# Minibinder variants against L antigen family member 3

The target was L antigen family member 3 from Papilionidae, possibly a single domain of it.

Target sequence: MFLQAEDGSLSIPFRTPNEAIIAYEIIKVDKDLKGNKVKRYVTLNNTELAINFEGTDTKKLRVAVNSTFKNLLLIIKTLSEFGIG

Starting binder: SEEEEAEKAEILSELVDLFEEAIDEAPDQVKSDDVMMSRAQLKHFIRFLAKSMPPRAAAKAIMFLIRVPKKNFSRRQVRRLMRLARRVAQ

Computed backbone of the complex, before any changes:
Amino acid sequence: MFLQAEDGSLSIPFRTPNEAIIAYEIIKVDKDLKGNKVKRYVTLNNTELAINFEGTDTKKLRVAVNSTFKNLLLIIKTLSEFGIG
Amino acid sequence: SEEEEAEKAEILSELVDLFEEAIDEAPDQVKSDDVMMSRAQLKHFIRFLAKSMPPRAAAKAIMFLIRVPKKNFSRRQVRRLMRLARRVAQ
Repeated sequence: MFLQAEDGSLSIPFRTPNEAIIAYEIIKVDKDLKGNKVKRYVTLNNTELAINFEGTDTKKLRVAVNSTFKNLLLIIKTLSEFGIG
Repeated sequence: SEEEEAEKAEILSELVDLFEEAIDEAPDQVKSDDVMMSRAQLKHFIRFLAKSMPPRAAAKAIMFLIRVPKKNFSRRQVRRLMRLARRVAQ
């Protein structure tokens, strides 16, 4: 059983389940492209998107968290401006 | 009318194809802090928006996304994208 080595988690409440699904699908696209040093686990529960990061390289972990956060900001801005039901 | 909506859906499909082409042709960002989405993420996002929204809303979202990711699209590509997007968004 693997325990998370460092705190790296984001929890994002969306207004609707559909918006959460959109964010979930977009974030998962890059999961396989990040390489082996940082693992990213994305889970979706109704309107809440949770993302947990695992890795022993603090610098790469921080980069991954920041990159994911920027993805989320763009997704949230787009959905809030133009609406999706 | 149904004919107008069908036309807008076809133009939207063309707009998505053109945007994907622009994404592929754009140079990579120099700094990771300025990159909002990878090429693959952005392509999936615009396709999902086009399928999930009425054509007018999708076009407006696409017009927003042309500017925000800082992908250094050429002026020619931006003009082509905006021209198509405006046709759908009106």

All structures and outcomes below were computed predictions, and none was confirmed by experiment.

## Helix 2 and the target's helices

The first mutant carried F48Q in binder helix 2, where the phenylalanine had rested against target I22. It was a better predicted binder than the starting design and became the template, the design on which further mutations were made. The glutamine only grazed target I22, which suggested that a bulky aromatic ring was unnecessary here and perhaps a poor fit.

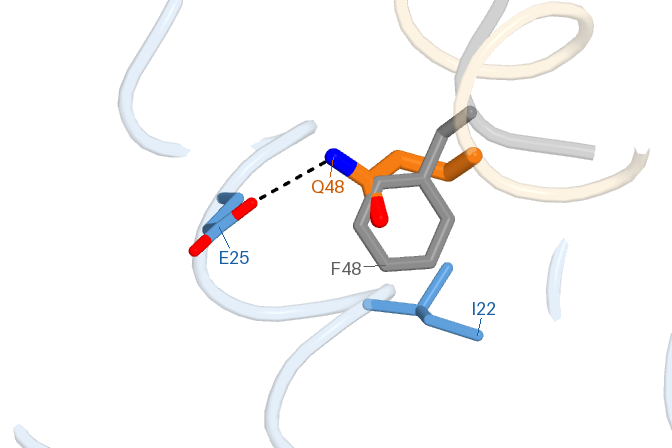
F48Q beside target I22 and E25, with the old side chain in gray, the new one in orange and target residues in blue. The close-ups each come from a single predicted structure, whose polar contacts are dashed; only those that persist from model to model count as bonds in the text.

F45G removed another helix 2 ring, one that had contacted target I22, I26, I75 and T78 in the starting design. The mutation was predicted to impair binding severely and was dropped. Glycine scarcely reached target T78, and the binder adopted a different pose. Losing the ring probably emptied a hydrophobic site, and glycine may also have loosened the helix.

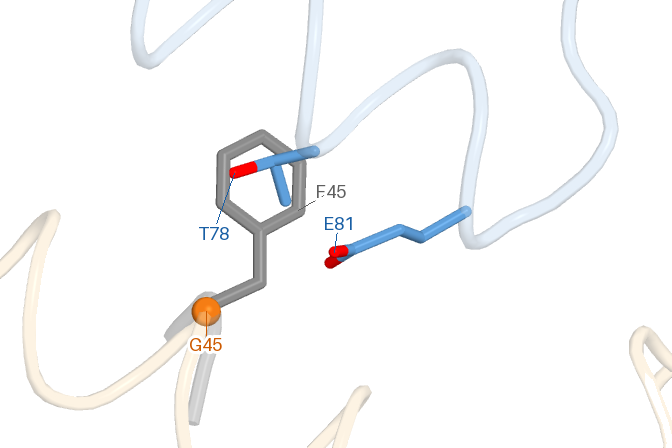
F45G near target T78 and E81, with the old binder laid onto the new pose.

## Helix 3, strand 2 and the edge of helix 2

In binder helix 3, A57N replaced an alanine that made only marginal contact with target F82. This mutant was a better predicted binder and took over as the template. The asparagine hydrogen-bonded to the backbone of target F82. Elsewhere, binder F64 gained contact with target L74, while binder D33 lost its backbone hydrogen bond to target K70. A larger polar residue may suit the end of this target helix, although the new bond was not necessarily the cause.

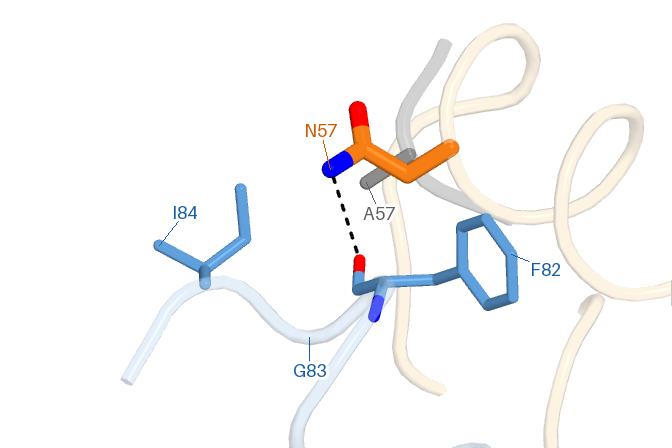
A57N with target F82, G83 and I84.

M36T+N57Q changed a strand 2 methionine that brushed target N71, along with the asparagine bonded to target F82. The pair gave a poorer predicted binder and was not kept. Binder T36 made a backbone hydrogen bond to target N71, but Q57 only skimmed target F82 and G83, and binder Q48 lost a hydrogen bond that it made to target E25 in the template. The lost bonds may have mattered, but neither mutation could be blamed individually.

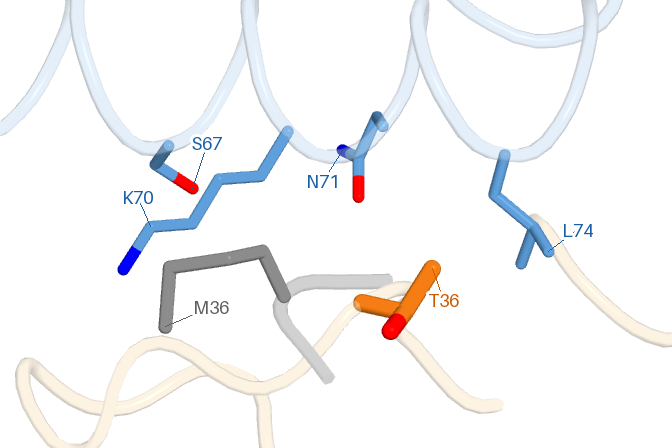
M36T with target S67, K70, N71 and L74.

M36L+Q48V altered the same methionine near target N71 and the glutamine that touched target I22 and bonded to E25. Predicted binding was about the same, so the template stayed. The leucine lay against target K70 and L74 and made a backbone hydrogen bond to N71, while the valine kept only the contact with target I22. A gain may have offset a loss, or both positions may simply have been tolerant.

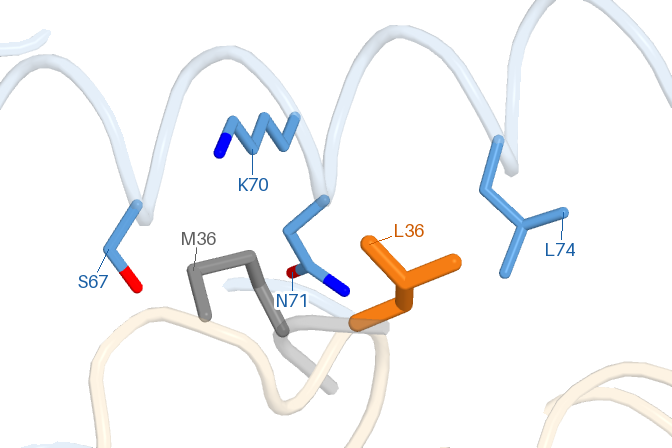
M36L with target S67, K70, N71 and L74.

The next residue along strand 2 was changed by M37R. The methionine had nestled against target N71, L74 and I75, with a backbone hydrogen bond to N71. The mutant was a far poorer predicted binder and was discarded. It could not be placed reliably on the target, so its contacts were unknown. A likely cause was the cost of bringing a long, charged side chain into a largely hydrophobic site.

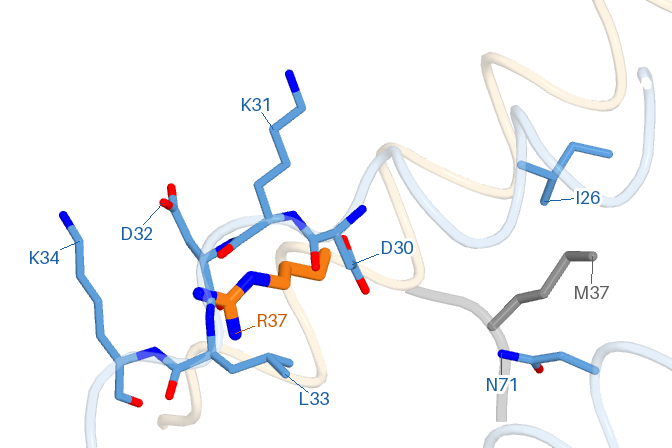
M37R laid onto the earlier design's pose, with target residues including I26, D30 and N71.

H44A+P69F combined mutations in helices 2 and 3. The histidine had lain across target E25, I26 and V29, whereas the proline had no consistent target contact. Together they were predicted to improve binding, and both entered the template.

The new F69 packed against target L74, as did binder V35 and F45, and binder Q48 gained packing against target E25. A44 kept only faint contact with the histidine's former partners. Binder Q41 lost its packing against target I26 and V29 and its hydrogen bond to the I26 backbone. Fuller hydrophobic cover of target L74 plausibly outweighed these losses, though neither mutation was tested alone.

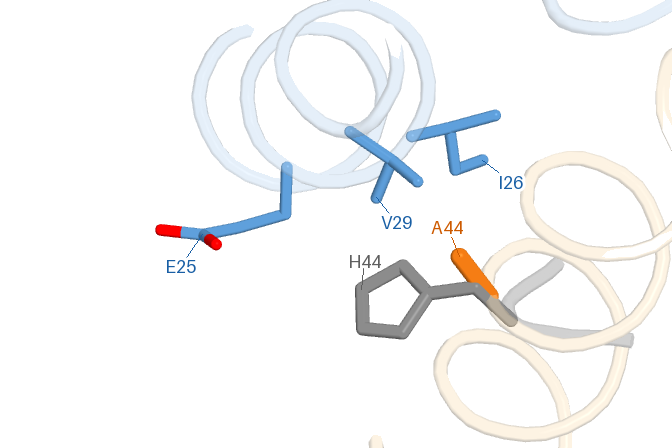
H44A with target E25, I26 and V29.

## Helix 3 around target F82

K60M exchanged a helix 3 lysine that leaned on target F82 for an uncharged residue of similar length. A large drop in predicted binding followed, and the template kept its lysine. The methionine found no lasting target contact and the pose shifted. Binder Q41 lost its hydrogen bond to target N71, and binder Q48 its contact with target I26. The lysine's charged tip may have helped orient the helix, but no salt bridge was seen, and the contacts did not fully explain so large an effect.

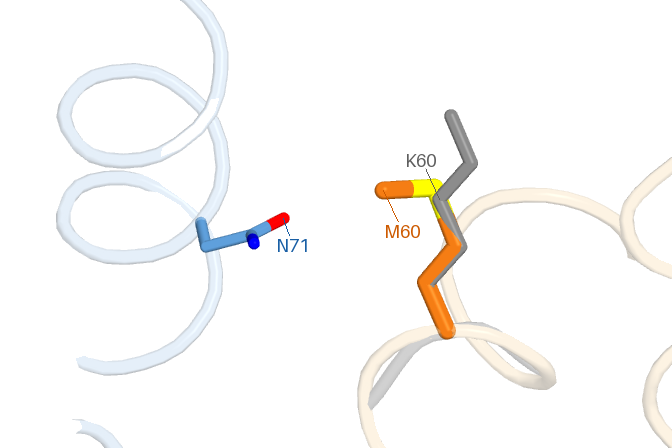
K60M and target N71, with the old binder laid onto the new pose.

One turn further along, F64M replaced a ring that spanned target L74, K77, T78 and F82. The mutant was neither a better nor a poorer predicted binder and was not adopted. Methionine retained the contacts with target T78 and F82, although the bond between binder Q41 and target N71 disappeared. A flexible hydrophobic side chain apparently covered enough of this surface.

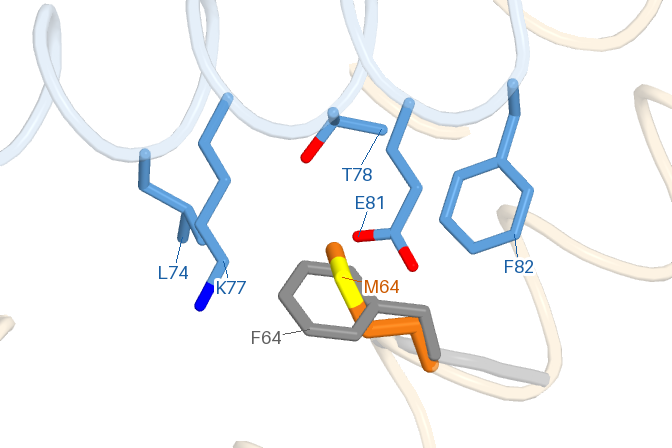
F64M with target L74, K77, T78, E81 and F82.

N57Q, on its own, lengthened the side chain that bonded to the backbone of target F82. It left predicted binding essentially unchanged, and N57 stayed. The glutamine lost the bond and only lightly touched target F82. That hydrogen bond therefore seemed dispensable in this template, with either amide acceptable.

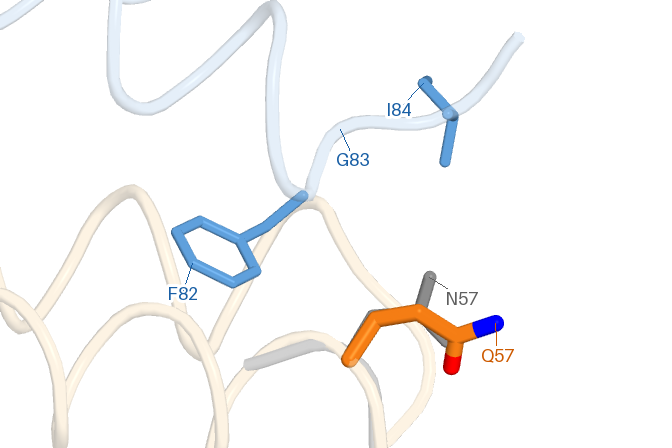
N57Q with target F82, G83 and I84.

M36T+K60R changed the methionine whose backbone bonded to target N71 and the lysine resting on target F82. The result was a comparable predicted binder, which did not displace the template. Both interactions survived, and binder V35 added contact with target K70. Set beside K60M, this suggested that position 60 needed a positive or at least polar tip as well as length.

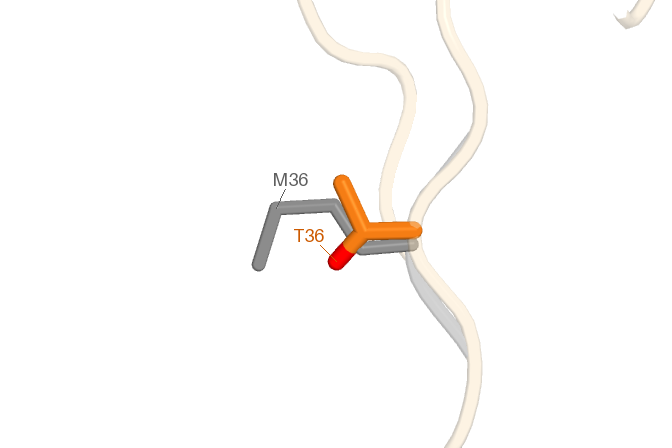
The M36T mutation in the binder.

## The surface around target N71, L74 and T78

F45Y added a hydroxyl to the helix 2 ring seated among target I26, L74, I75 and T78. The mutation was predicted neither to improve nor to impair binding, so phenylalanine remained. Tyrosine still packed against target I26, L74 and I75, and it hydrogen-bonded to target T78 and the backbone of L74 and I75. However, binder Q48 lost contact with target I22, and binder L49 with target T78. The new bonds may only have repaid those losses and the cost of burying a hydroxyl.

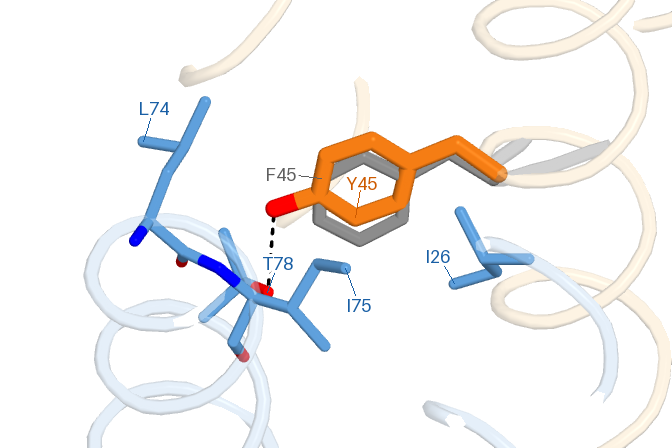
F45Y with target I26, L74, I75 and T78.

M36S put a small polar residue in place of the strand 2 methionine, whose backbone bonded to target N71. Predicted binding held level, and the template was unchanged. Serine made the same bond, binder V35 picked up target K70, and binder Q41 lost its bond to target N71. Position 36 appeared to act through its main chain, which would explain why the side chain mattered little.

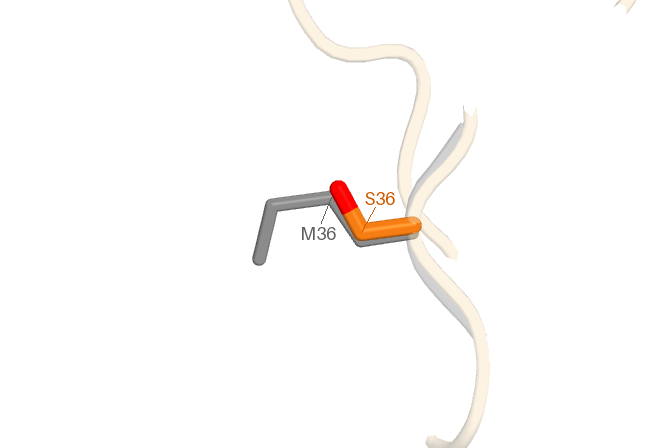
The M36S mutation in the binder.

A61I+L65V introduced two beta-branched residues into helix 3. The alanine had sat against target F82, and the leucine had been in slight contact with target L74 and T78. The pair was predicted to impair binding greatly and was rejected. No dependable pose emerged from which to read contacts. Isoleucine may have crowded target F82, and both residues favor helices less than those they replaced, but their effects could not be separated.

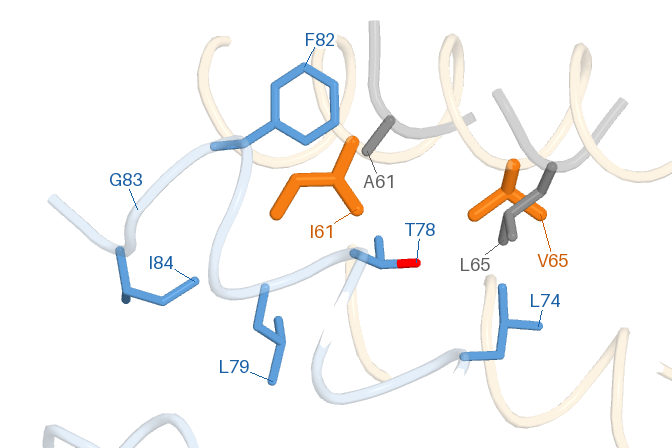
A61I+L65V with target residues including L74, T78 and F82.

D34I+F45I changed a loop aspartate that just reached target K70 and the ring that contacted target I26, L74, I75 and T78. This was a much poorer predicted binder, and neither mutation was kept. Binder I34 remained at the fringe of target K70, while I45 held on to target I26 alone.

Binder M36 also lost its bond to target N71, and binder Q41 and F64 lost packing against target D30 and T78, respectively. New contacts from binder V35 to target K70 and from binder A44 to target V29 did not compensate. Given F45G, the missing ring was the likelier cause, though D34I may have contributed.

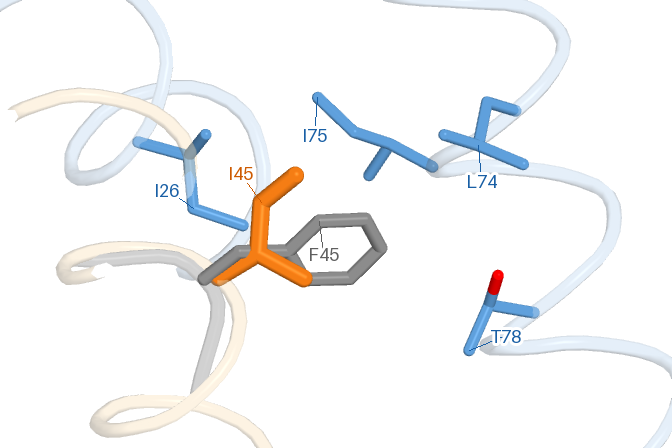
F45I with target I26, L74, I75 and T78.

M36T+N57Q was made again, now on the template containing H44A+P69F, where M36 bonded through its backbone to target N71 and N57 bonded to the backbone of target F82. This time the mutant was an equivalent predicted binder, and the template stood. Threonine preserved the backbone bond, glutamine only grazed target F82, and binder V35 gained contact with target K70. Since the same pair had been unfavorable earlier, its cost seemed to depend on the rest of the interface.

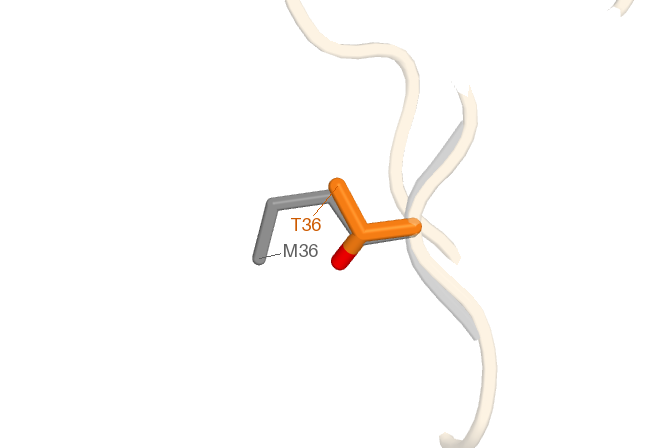
The M36T mutation in the binder.

## The whole interface

The best design overall carried H44A+F48Q+A57N+P69F. It was a far better predicted binder than the starting design, and its interface was modelled with confidence.

Final binder: SEEEEAEKAEILSELVDLFEEAIDEAPDQVKSDDVMMSRAQLKAFIRQLAKSMPPRNAAKAIMFLIRVFKKNFSRRQVRRLMRLARRVAQ

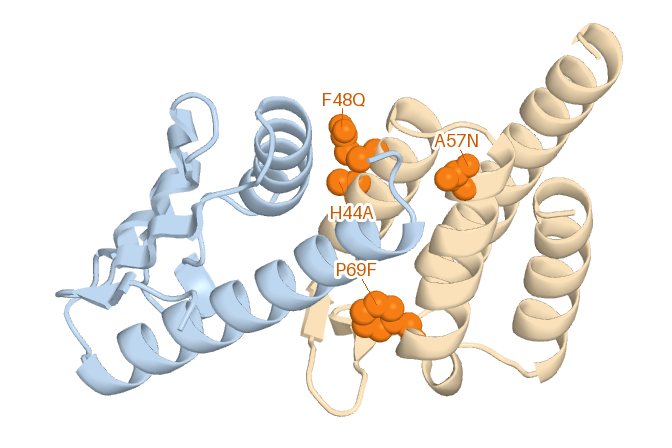
The final complex, with the target in pale blue, the binder in pale orange and side chains that differ from the start as orange spheres.

The predictions favored a binder that covered target L74, I75, T78 and F82 with hydrophobic groups. At the center, they called for an aromatic ring at binder position 45, either phenylalanine or tyrosine, and methionine over arginine at 37. Around target F82 they favored lysine or arginine at binder position 60, an amide at 57, and phenylalanine or methionine at 64. Phenylalanine at 69, against target L74, was favored together with alanine at 44.

Toward target I22, binder position 48 did better with glutamine than with phenylalanine, and valine was tolerated alongside M36L. Position 36 accepted several side chains while its backbone bonded to target N71. Binder S38 and Q41 supplied hydrogen bonds to target D30 and N71, respectively, but were never varied.

The changes to avoid, according to the predictions, were removing the ring at binder position 45, placing arginine at 37, replacing the charged residue at 60 with methionine, and introducing beta-branched residues at 61 and 65 together.